# Fitting a nanobody to a DUF2750 protein

How does a binder cover a surface where oily and charged groups lie side by side? This site on the DUF2750 domain-containing protein from Spartinivicinus spreads both kinds across helices, strands and loops. A partner has to shield nonpolar side chains from water without stranding the polar groups next to them.

Target sequence: MQSPLSDDLATIITWPRLKRYCYFFEEAVSTNQVWALFRENWAIEQSNGYHIFPLWPNEAFTTICAVKQWQNFNPIQFNIKTVLGELIPILDNNLWFPSIFQTPFDRGTIINTQLLKDDLLDLM

Starting nanobody: EVQLVESGGGLVQAGGSLRLSCAASGFFIRLFIMDWYRQAPGKQRVVVASISRDGSTNYSNSVKGRFTISRDNAKNTVYLQMNSLKPEDTAVYYCAARNSGFIPDDNYRYWGQGTQVTVSS

Co-folded model of the target and the binder:
């Protein structure tokens, strides 16, 4: 687990949403890792009538977001094959929309599952 | 650092042409919808052209048939070819990036600094 005090990680969480979006997909492809939060059920946020499923590029960024209503949630790792073959069908069946790389200070980019799939495949 | 930098503006006579460029750095435009907006003096900023990730385009009625938006993902650059310019096209033109997500309340856009286009009669 990376330290929450790493200078590189602390800098990345200050990036604009658009840059964090590109970083997420680059890192997911490079490391074959996508992360979420789980405790008995998945971490879900509700916004404007939508159910939002947050995703992160690594464990450290996921862990710093395990706060408030998600305080006791655990980071869970997927590889890209599992995202495409298992997670996306779950999101579609539940009408949950991925949120790409939120931080404690800024929301993520909320997209549909087709865009999540397209952006992962585009960089592979 | 994320930047969108517009160029190619200037003074042109009515009936003339200009080609605007928008160079992006710090992110990949191929992941985004790219728009051109304009803001005439005393008016609100309005979209004039959009190009989706797959190259599909949309235009406002005021510029349809005269303006052409295009993208070159390899050069990380978006263009606006403006033909048959009219004095009413005088404005600051802005490039913007947004995601193509389905969620309607995601109003996040990243903006360039703008480039002035002045069309004299």
């Amino acid at each position: 687990m990376q330290s929450p005090l790493s200078d590189d990680l602390a800098t990345i969480i200050t990036w604009p949403r658009l840059k964090r979006y590109c970083y997420f997909f680059e890192e997911a492809v490079s490391t074959n890792q996508v992360w979420a939060l789980f405790r008995e059920n998945w971490a879900i946020e509700q916004s404007n009538g939508y159910h939002i499923f947050p995703l992160w590029p690594n464990e450290a960024f996921t862990t710093i977001c395990a706060v408030k209503q998600w305080q006791n949630f655990n980071p869970i790792q997927f590889n890209i094959k599992t995202v495409l073959g298992e997670l996306i069908p779950i999101l579609d069946n539940n009408l949950w929309f991925p949120s790409i790389f939120q931080t404690p200070f800024d929301r993520g980019t909320i997209i549909n599952t087709q865009l999540l799939k397209d952006d992962l495949l585009d960089l592979m | 650092e994320v930047q969108l930098v517009e160029s190619g503006g200037g003074l042109v006579q009515a009936g003339g042409s200009l080609r605007l460029s928008c160079a992006a750095s710090g992110f990949f435009i191929r992941l985004f919808i790219m728009d051109w907006y304009r803001q005439a003096p005393g008016k609100q900023r309005v979209v004039v052209a959009s190009i989706s990730r797959d190259g599909s385009t949309n235009y406002s009625n005021s510029v349809k048939g005269r303006f052409t938006i295009s993208r070159d993902n390899a050069k990380n650059t978006v263009y606006l070819q403006m033909n048959s310019l009219k004095p009413e096209d005088t404005a600051v033109y802005y490039c913007a990036a947004r995601n193509s997500g389905f969620i309607p309340d995601d109003n996040y856009r990243y903006w360039g600094q703008g480039t002035q286009v002045t069309v004299s009669s």

Every structure here, and every gain, loss or tie, is computed rather than measured. Numbering is sequential along each chain and follows no antibody scheme. All mutations are in the binder, and each variant is compared with the baseline, the best design up to that point.

## 1. What does L31->N do?

L31, in the binder's CDR1 loop, rests against target Y21 and D119. With asparagine there, the modelled interaction gets weaker, and leucine stays. The variant cannot be placed reliably on the target, so its contacts are unknown. A polar amide may be a poor substitute for leucine's nonpolar bulk.

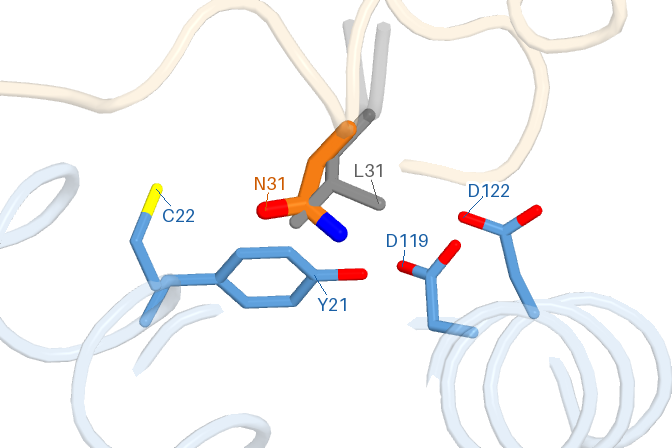
L31->N is shown with the old side chain in gray, the new one in orange and target Y21, C22, D119 and D122 in blue. These views use one predicted model apiece and draw its polar contacts as dashes; the description keeps to bonds found in a majority of the models.

## 2. How does F32->Y fare?

F32 of CDR1 lies against target L18, Y21 and C22, and tyrosine adds a hydroxyl to its ring. The variant is a poorer predicted binder and is set aside. No trustworthy pose emerges, but this largely nonpolar patch may offer the hydroxyl neither room nor a partner.

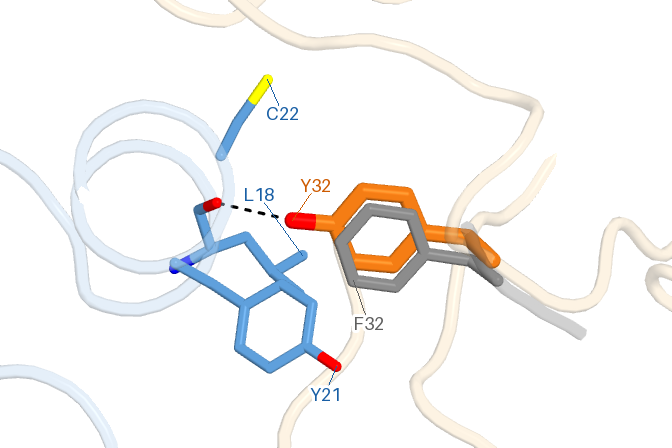
F32->Y is shown beside target L18, Y21 and C22.

## 3. What follows from S100->A?

S100 in CDR3 only grazes target L115. Removing its hydroxyl is computed to be about neutral, so the baseline keeps serine. Alanine makes the same glancing contact, which suggests that the hydroxyl contributes little.

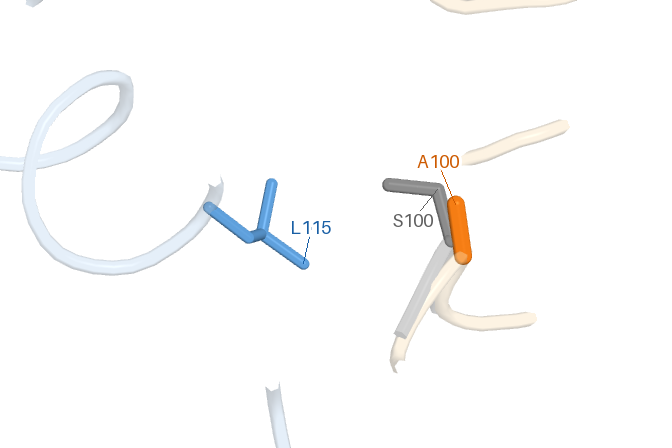
S100->A appears next to target L115.

## 4. What happens with L31->T/A97->M?

Binder L31 contacts target Y21 and D119, while A97, at the base of CDR3, brushes target L18. The pair underperforms in silico and is dropped. Its binding geometry is uncertain. Threonine, like asparagine earlier, may supply too little nonpolar surface, although the larger methionine could also be responsible.

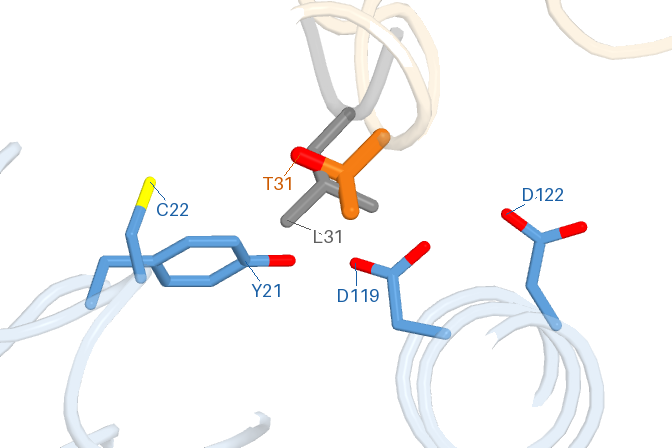
L31->T is shown among target Y21, C22, D119 and D122.

## 5. How does F32->L/R53->S compare?

Binder F32 meets target L18, Y21 and C22, and R53 in CDR2 forms a salt bridge with target D119. The combination is computed to be unfavorable, leaving the starting design as the baseline. There is no dependable pose to inspect. Losing the aromatic ring, the positive charge or both could account for the result.

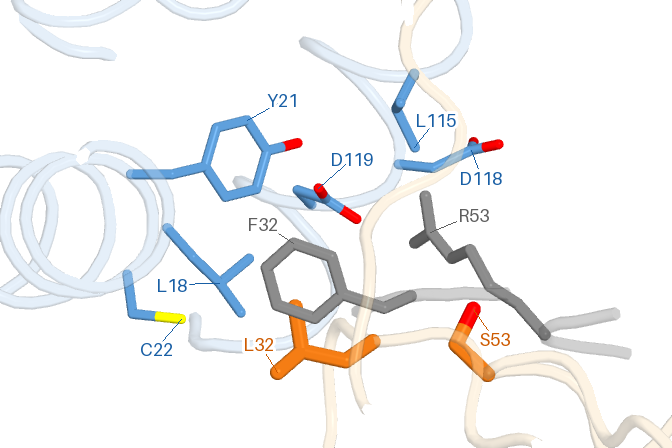
F32->L/R53->S is shown with target L18, Y21, C22, L115, D118 and D119.

## 6. What does P104->D/Y108->F change?

Both positions are in CDR3. P104 has no lasting target contact, and Y108 skims target P16, R17, L18 and R107. The modelled interaction gets stronger, and this variant becomes the baseline.

D104 forms a salt bridge with target R107, hydrogen-bonds to target N48 and leans on target I110, while F108 settles against target L18. Elsewhere, binder R30 and L31 reach target L123, and binder N99 meets target L115. Binder L31 and F32 lose target Y21, and binder V2 loses target K19. Charge pairing and a better nonpolar fit are both plausible reasons, but neither mutation is tested alone.

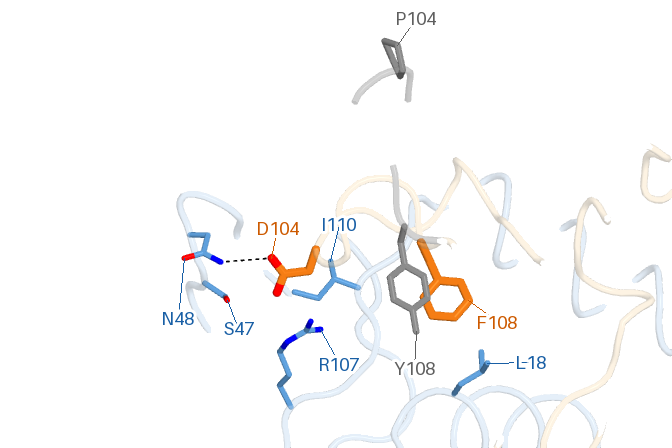
P104->D/Y108->F is shown near target L18, N48, R107 and I110, with the old binder laid onto the new pose.

## 7. What is the effect of G101->D?

The backbone of G101 in CDR3 hydrogen-bonds to the backbone of target N112. Aspartate makes a far poorer predicted binder, so glycine remains. The variant has no reliable pose. Possibly the close approach of the backbones requires glycine's small size or its unusual freedom to bend.

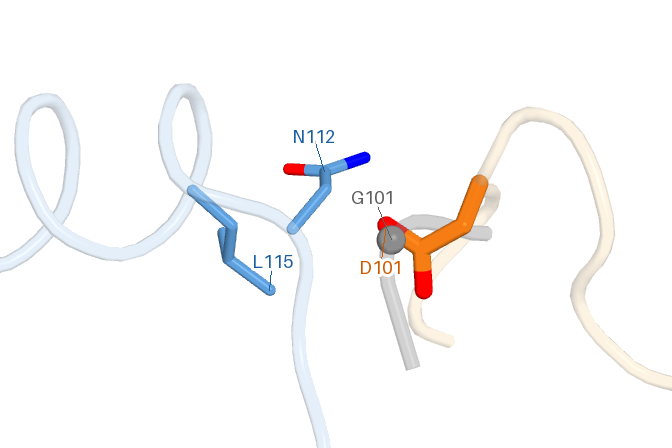
G101->D is shown near target N112 and L115, with the variant laid onto the earlier design's pose.

## 8. How does F102->W perform?

In this baseline, F102 of CDR3 nestles among target L18, Y21, T109, I111 and L115. Tryptophan performs about equally in silico and is not adopted. It keeps these neighbors except L115, while binder R30 loses target L123 and binder D104 loses its hydrogen bond to target N48. The larger ring seems to fit here without adding anything overall.

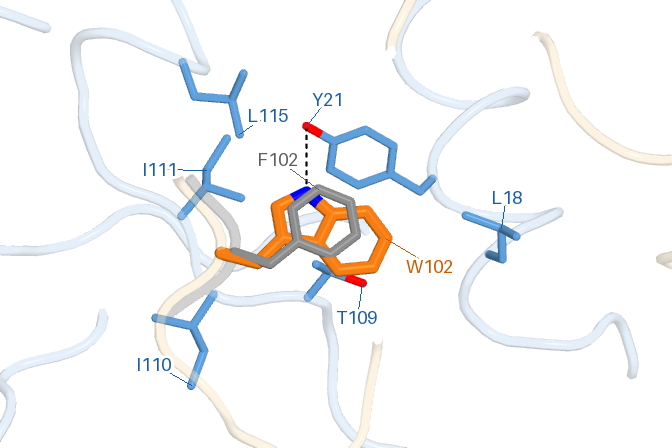
F102->W appears among target L18, Y21, T109, I111 and L115.

## 9. What does D104->V do?

Binder D104 pairs with target R107, hydrogen-bonds to target N48 and touches target I110. With valine, the modelled interaction is essentially unchanged, and aspartate stays. Valine still lies against target R107 and I110 but makes neither polar interaction. Nonpolar contact may compensate, or the salt bridge may be worth little in this baseline.

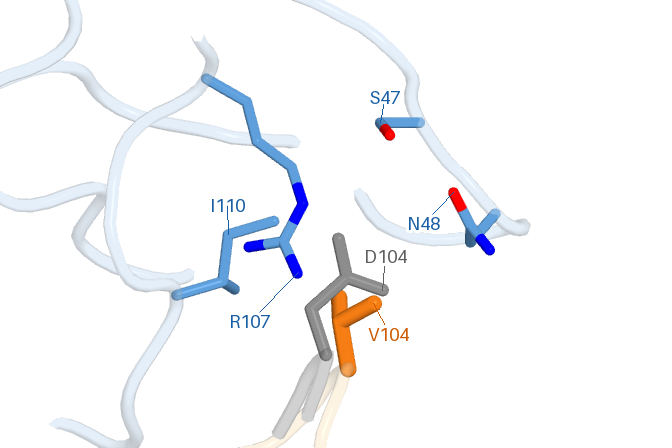
D104->V is shown with target S47, N48, R107 and I110.

## 10. What does D104->N do?

This mutation keeps the shape but removes the charge of the aspartate facing target N48, R107 and I110. The computed result is another tie, and the baseline stands. N104 makes only faint contact with those residues, while binder Y110 gains contact with target L18. As with valine, the charge appears dispensable in this setting.

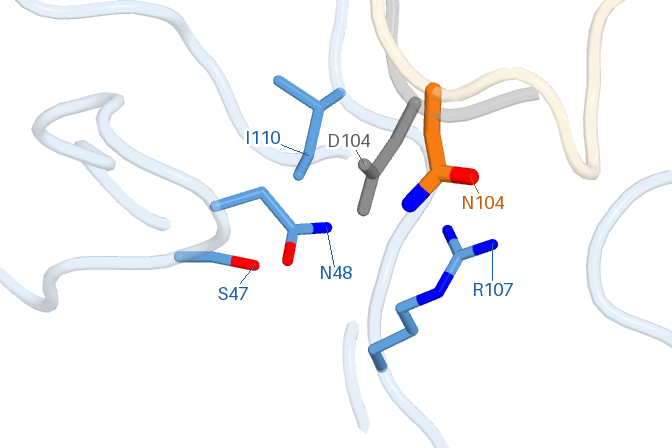
D104->N is shown beside target S47, N48, R107 and I110.

## 11. What happens with D106->P?

D106 in CDR3 pairs with target R107 in the starting design but has no persistent target contact in the current baseline. The proline variant outperforms that baseline in silico by a wide margin and replaces it.

Proline makes no steady contact either. Binder F102 loses target L18, and binder D104 loses its hydrogen bond to target N48 and its close packing with target R107, though the salt bridge survives. These contacts do not explain the gain. Proline restricts the backbone, so it may hold CDR3 in a shape suited to the site.

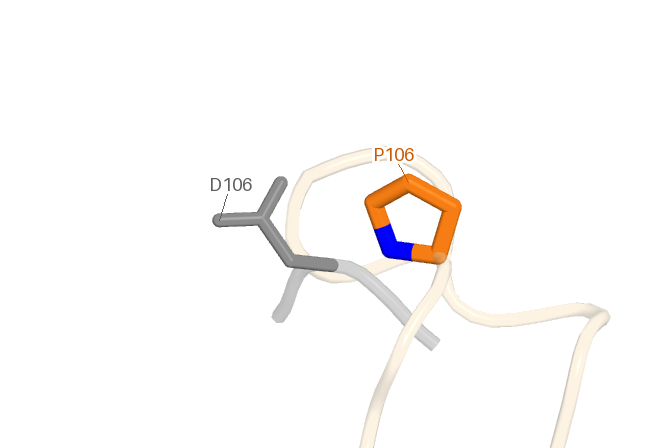
D106->P is shown with no target residue close enough to draw.

## 12. How does F102->W fare in this baseline?

Binder F102 now sits against target Y21, T109, I111 and L115. This time tryptophan is computed to be strongly unfavorable, and phenylalanine is retained.

W102 trades target L115 for L18. Binder I103 loses target F97 and binder V2 loses target P16, while binder D104 and D105 pair with target R17 and binder Y110 reaches target L18. A loop stiffened by proline may be less able to accommodate the bigger ring. A mutation that is neutral in one background need not be neutral in another.

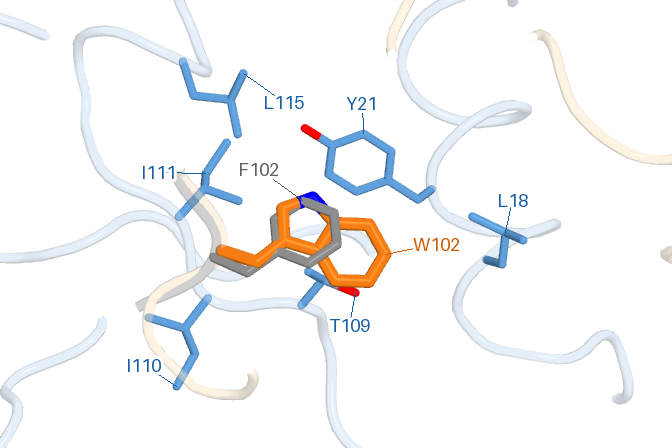
F102->W is shown amid target L18, Y21, T109, I111 and L115.

## 13. What follows from D104->Q?

Binder D104 holds a salt bridge to target R107 and touches target I110. With glutamine, the modelled interaction gets much weaker, so aspartate is kept.

Q104 still touches target I110 and hydrogen-bonds to target S47. Binder D105 takes over the pairing with target R107, and binder F108 leaves target L18. Because valine and asparagine are tolerated in the earlier baseline, lost charge alone is an incomplete explanation. Glutamine's length, or the loop's new proline, may matter.

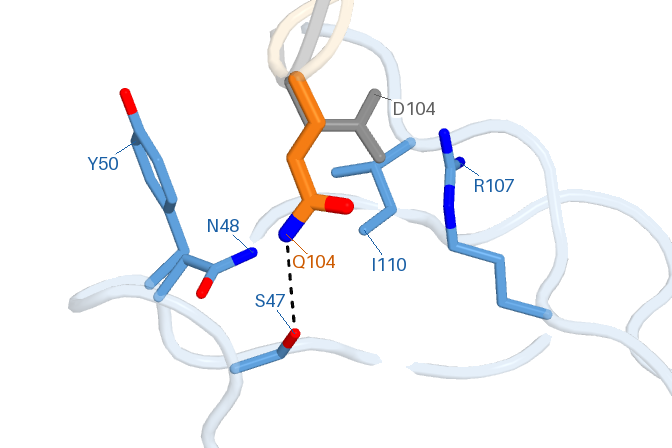
D104->Q appears with target S47, N48, Y50, R107 and I110.

## 14. How does F27->M/G101->M compare?

F27 in CDR1 contacts target L18, and binder G101 makes its backbone hydrogen bond with target N112. The variant badly underperforms in silico and is discarded.

M27 still meets target L18. M101 lies against target Q114 and L115, but the backbone bond is gone. Binder I103 also loses target N112 and binder R30 loses its salt bridge to target D122, although binder V2 and D104 gain packing with target K19 and R107, respectively. The earlier aspartate result casts suspicion on position 101 without clearing M27.

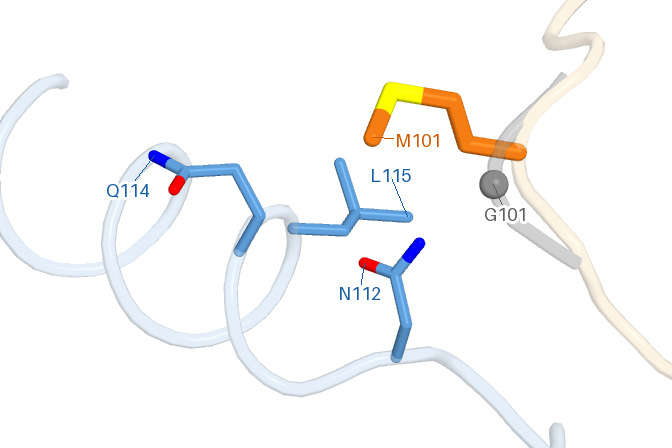
G101->M is shown near target N112, Q114 and L115.

## 15. What is the effect of N99->S?

N99 in CDR3 has only marginal contact with target L115 in this baseline. Serine gives a better predicted binder and is carried forward. It touches that leucine just as lightly, and binder R30 loses its salt bridge to target D122, so the contacts leave the gain unexplained. A smaller side chain might suit the loop's own conformation.

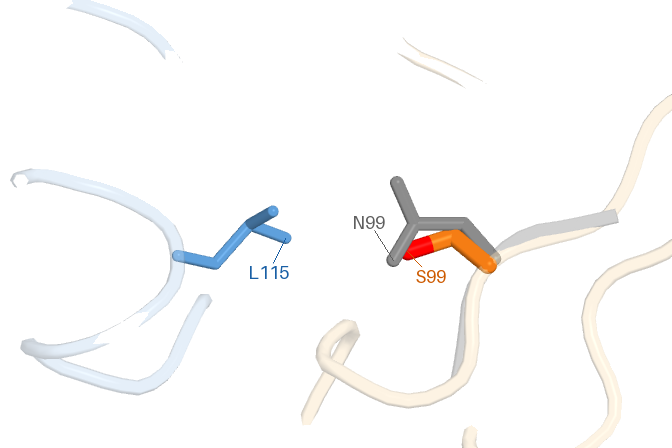
N99->S is shown next to target L115.

## 16. What does F102->Y change?

The ring of binder F102 is surrounded by target Y21, T109, I111 and L115. Adding a hydroxyl is computed to be highly unfavorable, and the baseline holds. Y102 keeps the other neighbors but loses target Y21, and binder F108 loses target L18. As with tryptophan in the proline-containing loop, there may be little room for anything larger than phenylalanine.

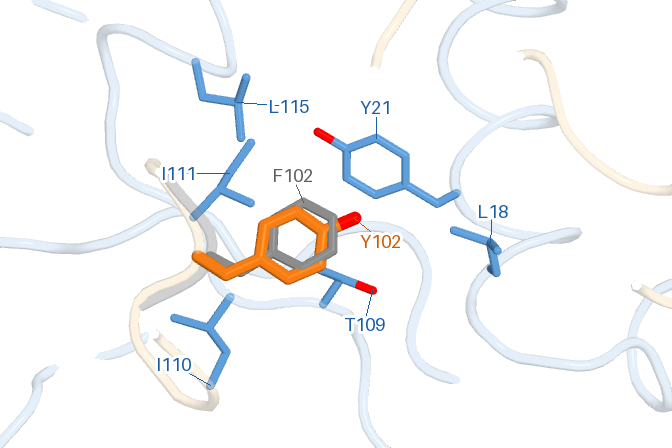
F102->Y appears among target L18, Y21, T109, I111 and L115.

## 17. How does I103->K perform?

I103 in CDR3 lies against target Y50, F97, I110, I111 and N112, with a backbone hydrogen bond to target I110. Lysine makes the modelled interaction far weaker and is not kept. All those contacts persist, so their mere presence cannot explain the drop. The likely cost is placing a charge on a mostly nonpolar surface, where it gives up water without finding an opposite charge.

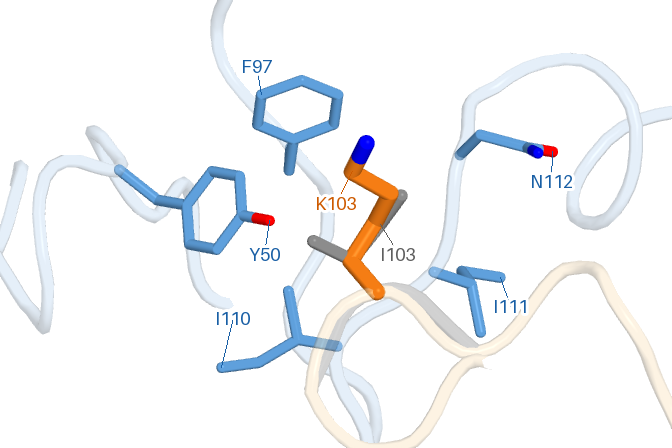
I103->K is shown with target Y50, F97, I110, I111 and N112.

## 18. What happens with G101->L?

Binder G101 meets target N112 backbone to backbone. The leucine variant is a much poorer predicted binder, and glycine stays. L101 contacts target L115 but lacks the backbone hydrogen bond, and binder L31 loses target L123. Taken with aspartate and methionine, this suggests that a side chain here, charged or oily, disturbs the backbone pairing.

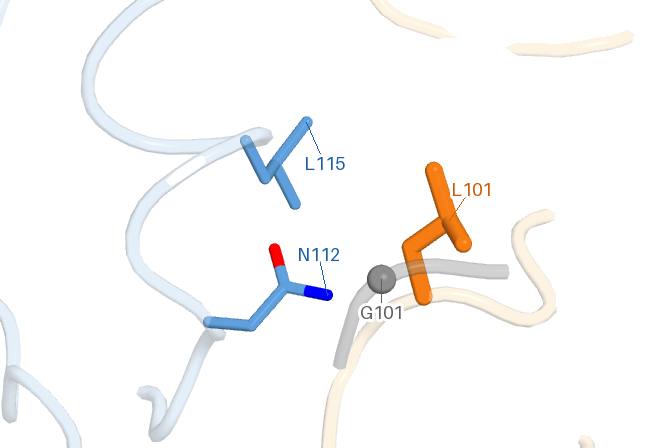
G101->L is shown beside target N112 and L115.

## The resulting design

The best design overall is variant 15, which carries N99->S/P104->D/D106->P/Y108->F. It is a far better predicted binder than the starting nanobody, and its interface is modelled with confidence.

Final sequence: EVQLVESGGGLVQAGGSLRLSCAASGFFIRLFIMDWYRQAPGKQRVVVASISRDGSTNYSNSVKGRFTISRDNAKNTVYLQMNSLKPEDTAVYYCAARSSGFIDDPNFRYWGQGTQVTVSS

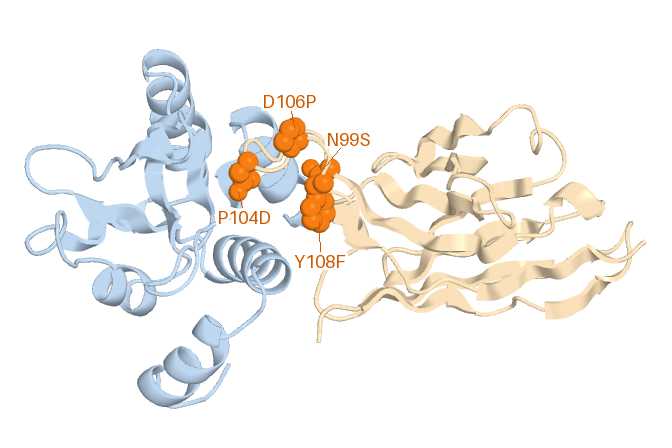
The whole final complex shows the target in pale blue and the binder in pale orange, with side chains that differ from the start as orange spheres.

## What does this target want from a binder?

The predictions favor a CDR3 that hydrogen-bonds through its backbone to target I110 and N112 and covers the nearby nonpolar surface. In the binder, that means glycine at 101, phenylalanine at 102 and a nonpolar side chain such as isoleucine at 103. They also favor proline at 106 and serine at 99, perhaps for loop shape, since neither makes much contact. Aspartate at 104, facing target R107, is preferred to glutamine once the proline is present, although valine and asparagine match it before then.

On the target's helices, the favored design surrounds target L18 with binder V2, F27, F32, F108 and Y110, and lays binder F28 against target C22 and E26. Binder L31 covers target D119 and L123, and binder R53 pairs with target D119 and D122. Single mutations support keeping leucine at 31 and phenylalanine at 32, while the other residues in this group are not tested individually.

The predictions disfavor a polar replacement at binder position 31, a ring hydroxyl at 32 or 102, added side chains at 101, lysine at 103, and tryptophan at 102 in the proline-containing loop.